# Fitting a nanobody to the strands and loops of a cupin

A glutamate juts from one strand of this target, a charged residue on a surface it shares with leucines and proline-rich loops. The target is a cupin domain-containing protein from the TACK group, and the binder was a nanobody. The structures and binding effects described here may be plausible, but all were computed and none measured.

Target sequence: MPVINAKEITGYLVPKPAERELKVVLAPQLGNYDKATILLSLIPPGSSTGLHQHGSDEIMYVVSGEGEAIEIVEGKQTVTKIKPGYVIRTTPGIQHEIKNTGSTTLELFCVFIPPLPTAGAVAEAINKAKEYYSTKRQ

Starting nanobody: DVQLQESGGGLVQAGGSLRLSCAASGSVPSDMLRGWWRQAPGKEREFVARILSDGSIYLADSVKGRFTISIDSAENTLALQMNRLKPEDTAVYYCFAFRSNLYWGQGTQVTVSS

Predicted structure:
């Protein structure tokens, strides 16, 4: 039974405008789980995920910090304050953004179903995770 | 751990300039997000500027055109050049660094008199 300390995984520091660190924990591309992408998103103060959408269903659990979840449905914006213990679910195609409104790191545990494709920031984060495992498992 | 130390704060007349510096020591990662926040009396801490180790820069709208952020790689110091200072810029300025963990300096006071 593998037990993973996700915080020790080497993450990818996403450049502006949505600076954050992504640590891919489980993914098909890592060869350790083929049904989802699971990652930590570490958002520093004053940053966010940026307003975006994707083809996967996403579930986020707020591990620590405080912020706002922003959703746009049919042009109408809804803003919900979030804190530890909150769960955020986004469906495919819905524009959303998670902002860090606090002075500490906003840490999110994120599950994507189906797994995210190997593209953009996710591809880079997968590469960082692969580098970590190749150097730590000797 | 990373330790951060600010310097360069002080009293300056409106329209003047100051240069803040932030030295990083300890177990400093090869890539970090670094930057500056400030807190004026009675207000929440607000973002000023940040720079990623690849040189990409983001400045708050309130300081664009007046403030410049840079890294001196030879001395491993972060700098904030503040020009055309206004009384509204009066605040404690905090250096921060981020790579997995978030680190703050102790702050340095900048006072802009009219």

Numbering runs sequentially along each chain, without an antibody scheme. The glutamate is target E21. In the starting model, the nanobody's CDR3 met it and the nearby target residues L13, L42 and P44, while CDR2 lay along the target's loop from P15 to E19. A script chose the replacements, making each candidate from the best design so far, the baseline.

## F to T at position 98, S to T at position 100

In CDR3, F98 rested against target L13, E21, L42 and P44, while S100 hydrogen-bonded to target E21 and K23. The predicted effect of putting threonine at both was strongly negative. No reliable pose emerged. Losing the large ring may have left a gap, though either replacement could have been responsible.

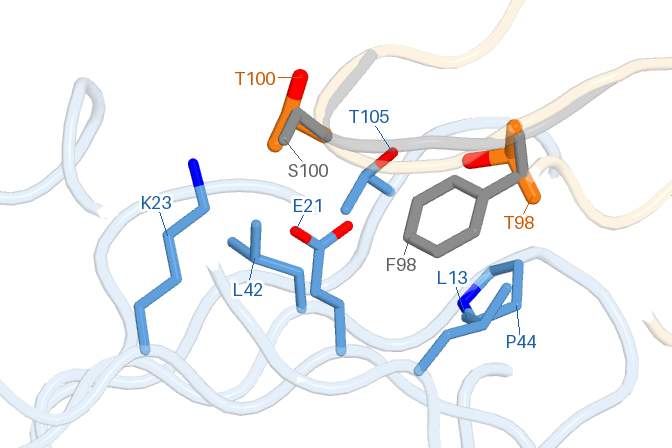
Positions 98 and 100 as threonine, overlaid on the baseline pose near target L13, E21, K23 and P44, with old side chains gray, new ones orange and the target blue. These views use one predicted model apiece and draw its polar contacts as dashes; the discussion ignores those that don't recur across predictions.

## D to S at position 54

D54, in CDR2, only grazed target P15. With serine there, the binding outlook was computed to be positive, and this candidate became the baseline. S54 made no lasting contact with the target, so contacts do not explain the gain. Shedding a charge at the rim may have helped.

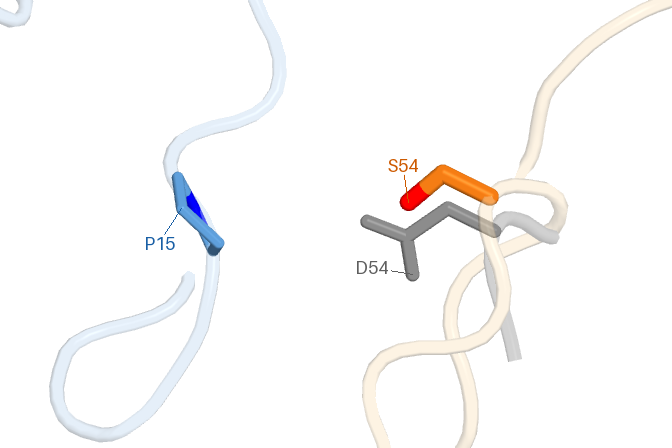
D to S at position 54, beside target P15.

## I to E at position 57, L to Y at position 102

The backbone of I57 in CDR2 hydrogen-bonded to target K16, and L102 in CDR3 leaned on target P45 and T104. The variant was predicted to bind far less tightly than the baseline, and it could not be placed with confidence. Tyrosine may have been too bulky for that spot, but the new charge at 57 was also a suspect.

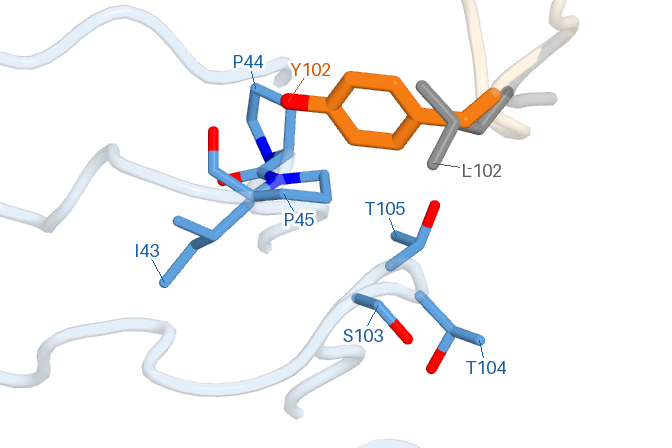
L to Y at position 102, overlaid on the baseline pose near target P45, T104 and T105.

## L to W at position 52, I to W at position 57

This candidate put two tryptophans into CDR2, where L52 touched target L13 and P15 and I57 made its backbone bond to target K16. In the model, it performed worse than the baseline. W52 reached further, adding target V14 and E19, but W57 lost the hydrogen bond and only brushed K16. The extra bulk may have nudged the loop out of register.

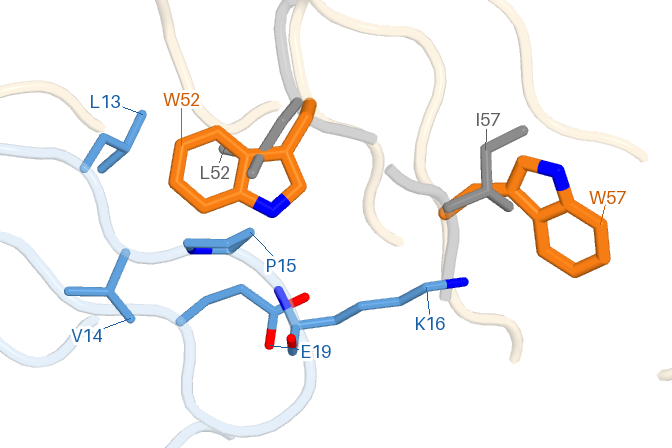
Tryptophan at positions 52 and 57, with target L13, V14, P15, K16 and E19.

## F to S at position 98, L to N at position 102

Small polar residues replaced F98, which covered the patch around target L42 and P44, and L102, which lay against target P45 and T104. The computed effect on binding was severely negative, with no dependable pose. As in the first candidate, removing the ring was a plausible cause that could not be separated from its companion replacement.

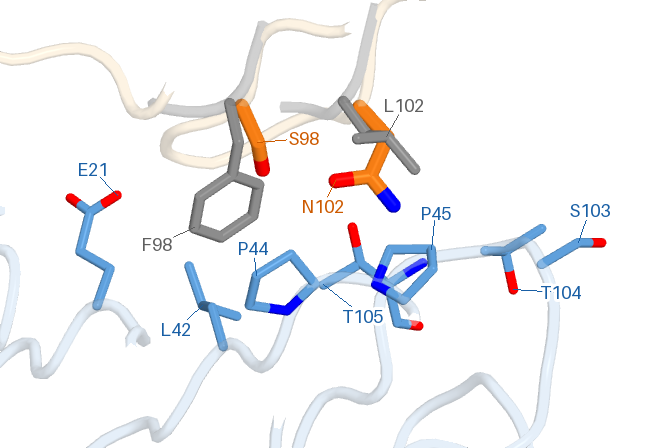
Serine 98 and asparagine 102, overlaid on the baseline pose near target L42, P44, P45 and T104.

## R to K at position 99, L to T at position 102

R99 in CDR3 formed a salt bridge with target E21, touched L13 and hydrogen-bonded to the backbone of G11. L102 offered only packing, against target P45 and T104. The predicted outlook for the pair was positive, and both joined the baseline.

K99 kept the salt bridge, though not the G11 bond in this model. T102 preserved the packing and added hydrogen bonds to target T105, involving backbone and side chain. Binder F98 also gained contact with target R20, I43 and T105. Threonine's small size and hydroxyl probably suited this polar stretch, although lysine may have shared the credit.

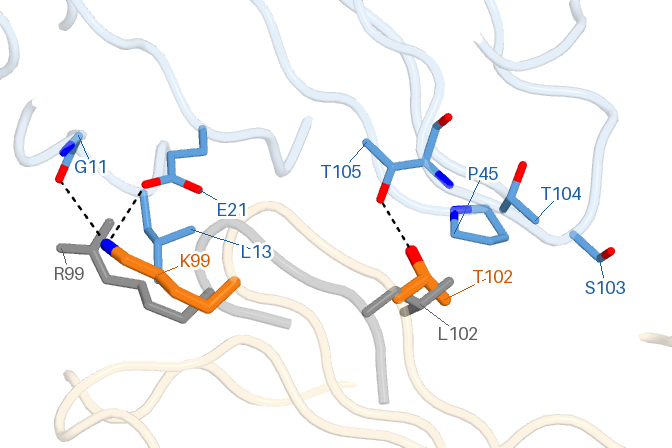
Lysine 99 and threonine 102, with target G11, L13, E21, P45 and T105.

## S to N at position 56, T to L at position 102

S56 in CDR2 touched target P15 and hydrogen-bonded to the backbone of K16, while T102 held target T105. The modelled complex bound less tightly than the baseline. N56 kept the K16 bond but left P15, and L102 lost the bonds to T105. Binder F98 slipped away from target R20 and I43, and binder D31 from target L13. This reversal supported a role for threonine without isolating it.

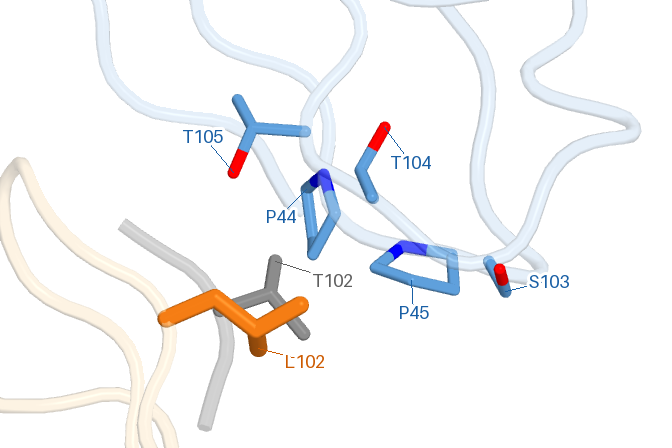
T to L at position 102, beside target P45, T104 and T105.

## D to G at position 31, F to I at position 98

D31 in CDR1 lay against target L13, and F98 now spanned target L13, R20, E21, L42, I43, P44 and T105. This form was predicted to perform far worse than the baseline, and no convincing pose was found. Isoleucine is hydrophobic but probably could not cover what a flat ring did. Glycine may also have loosened CDR1.

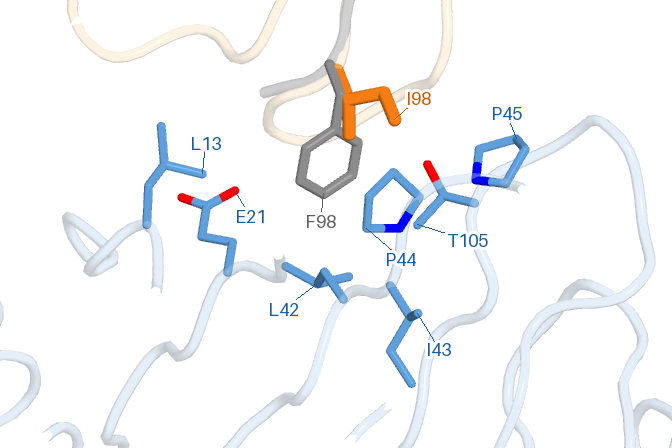
F to I at position 98, overlaid on the baseline pose among target L13, E21, L42 and P44.

## M to I at position 32, F to L at position 98

M32 in CDR1 made only glancing contact with target L13, whereas F98 filled the middle of the site. The expected effect of the two replacements was strongly negative, and the pose was again uncertain. Leucine often stands in for phenylalanine, but here it may have been too small, assuming position 32 was not the cause.

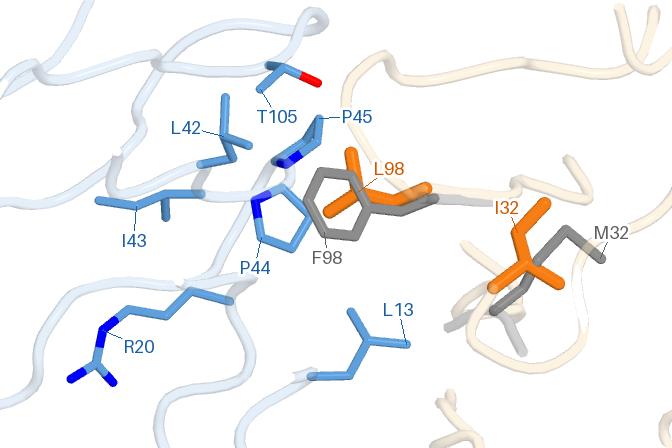
Isoleucine 32 and leucine 98, overlaid on the baseline pose near target L13, L42 and P44.

## F to Y at position 98

This replacement added just a hydroxyl to the ring nestled among target L13, L42, I43 and P44. The computed binding outlook was very poor, with no trustworthy pose. This time position 98 alone was responsible. The hydroxyl probably found neither room nor a bonding partner, which, alongside the smaller residues tried, suggested a close fit to phenylalanine.

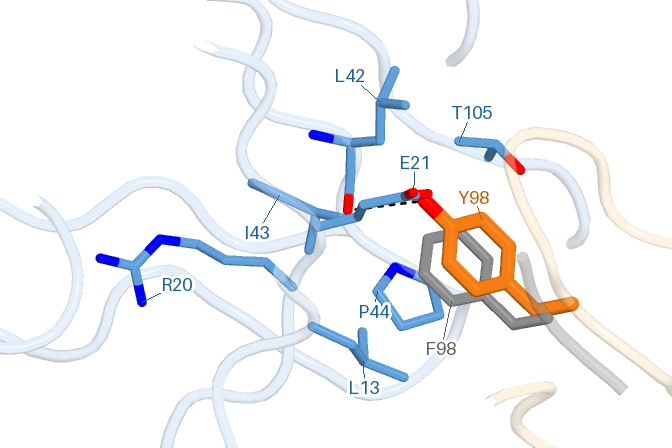
F to Y at position 98, among target L13, E21, L42, I43 and P44.

## I to Q at position 57, Y to N at position 58

In CDR2, I57 bonded to target K16 through its backbone, and Y58 skimmed target K16, P17 and E19. The variant was predicted to bind more tightly than the baseline and took its place. Q57 kept the backbone bond, and N58 still grazed P17 and E19. No new contact explained the gain, though polar side chains may have suited this charged edge.

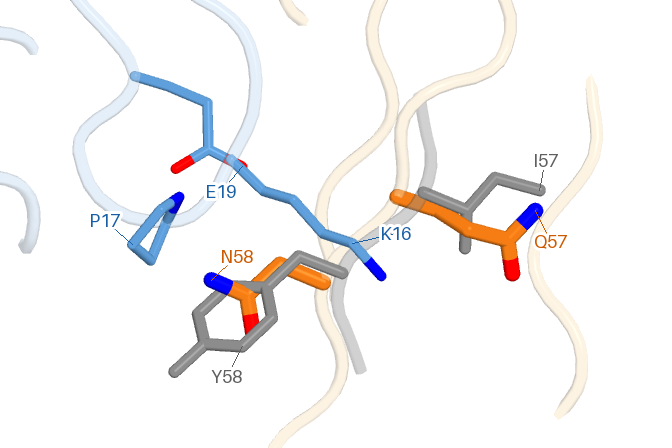
Glutamine 57 and asparagine 58, with target K16, P17 and E19.

## M to I at position 32, Q to S at position 57

M32 sat at the fringe of target L13, and Q57 carried the backbone bond to target K16. This form performed worse than the baseline in the prediction. Both new residues kept those contacts, but neighboring binder S56 lost its hydrogen bond to the K16 backbone. A small shift in CDR2 may have been the cost.

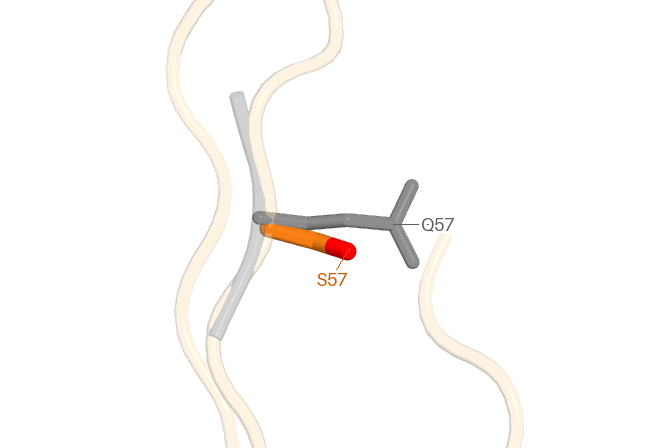
Q to S at position 57, with no target residue near enough to draw.

## M to I at position 32, R to M at position 34

Both replacements fell in CDR1, where M32 lightly touched target L13 and R34 had no consistent target contact. Their predicted effect on binding was positive, and both were carried forward. The contacts stayed the same and offered no explanation. Isoleucine 32 had now appeared in both weaker and stronger candidates, which pointed tentatively to position 34, perhaps through the nanobody's own packing.

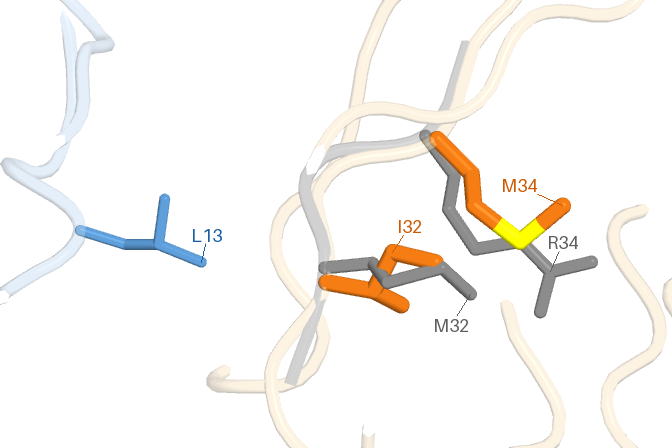
Isoleucine 32 and methionine 34, with target L13.

## D to W at position 31, I to K at position 32

D31 rested on target L13, which I32 just reached. The modelled outlook for this pair was strongly negative. K32 gained a salt bridge to target E21 and a hydrogen bond to the G11 backbone, but W31 found no stable contact. Binder L33 left target P44, and binder R50 lost its bonds to the backbone of target P17 and G46. The new salt bridge apparently could not offset the wider disruption.

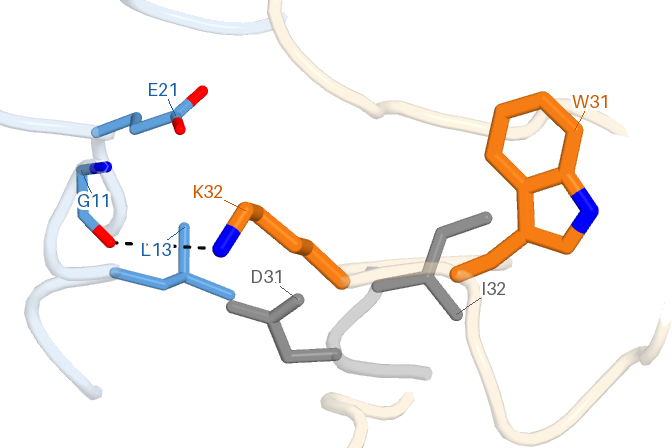
Tryptophan 31 and lysine 32, with target G11, L13 and E21.

## R to S at position 50

R50 in CDR2 formed a salt bridge with target E19 and hydrogen-bonded to the backbone of P17 and G46. The serine variant was computed to bind less tightly than the baseline. S50 hardly reached E19, binder L33 lost target P44, and binder S56 lost target P15 and K16. Arginine's length and charge had probably tied the two target loops to the nanobody, steadying nearby contacts.

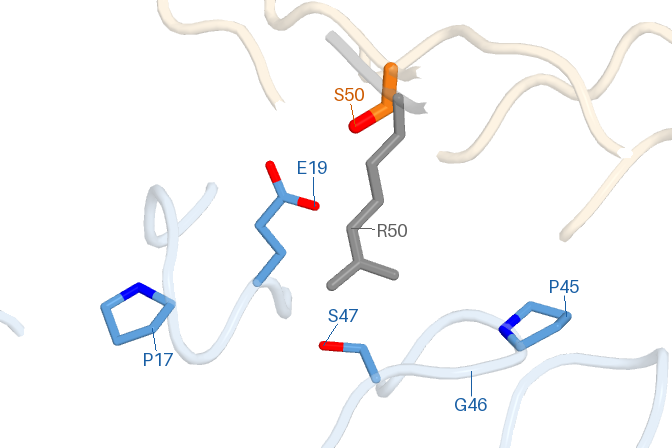
R to S at position 50, with target P17, E19 and G46.

## I to L at position 32, L to G at position 52

I32 brushed target L13, while L52 sat against both L13 and P15. This form was expected to perform much worse than the baseline. Neither new residue held a target contact, binder D31 left target L13, and binder R50 lost its bonds to the target backbone. Glycine probably left a hydrophobic gap, although position 32 may have contributed.

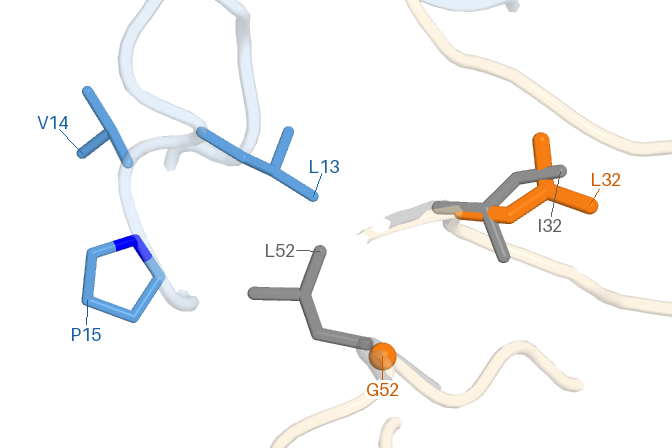
Leucine 32 and glycine 52, with target L13, V14 and P15.

## K to I at position 99

In the current baseline, K99 paired with target E21, touched L13 and hydrogen-bonded to the G11 backbone. The predicted effect of isoleucine was negative. I99 kept only the L13 contact, while binder D31 traded target L13 for a salt bridge with target K128. Arginine and lysine had both reached E21, so the missing positive charge was the likely cause.

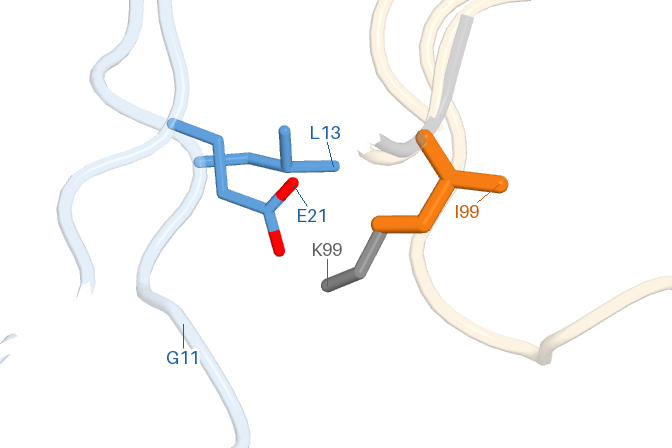
K to I at position 99, with target G11, L13 and E21.

## What the predictions favor

The best design carried I32, M34, S54, Q57, N58, K99 and T102. It was predicted to bind far better than the starting nanobody, with a confidently modelled interface.

Final nanobody: DVQLQESGGGLVQAGGSLRLSCAASGSVPSDILMGWWRQAPGKEREFVARILSSGSQNLADSVKGRFTISIDSAENTLALQMNRLKPEDTAVYYCFAFKSNTYWGQGTQVTVSS

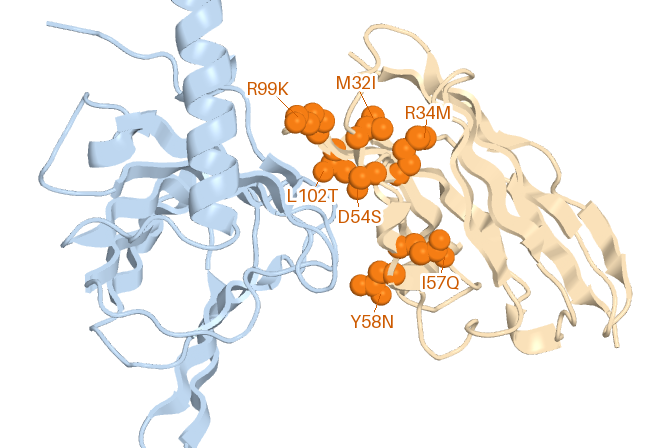
The final complex, with the target pale blue, the binder pale orange and the changed side chains as orange spheres.

The predictions favored phenylalanine at binder position 98, set among target L13, L42, I43 and P44. Around it, they favored a long positive side chain facing each of two target glutamates: R50 for E19 and K99 for E21. Small hydroxyl-bearing residues supplied hydrogen bonds, with binder S100 meeting target E21 and K23, T102 meeting T105, and S56 meeting the K16 backbone. A medium hydrophobic residue at binder position 52 suited target L13 and P15. Framework residues W37 and W104 also rested on target P45, but were never varied.

The clearest things to avoid were replacing F98, even with tyrosine, and removing the charge at 50 or 99. On evidence from paired replacements, the models also disfavored glycine or tryptophan at 31 and 52, and larger residues at 102. Along the CDR2 rim, they preferred neutral polar residues that left the hydrogen bonds to target K16 intact.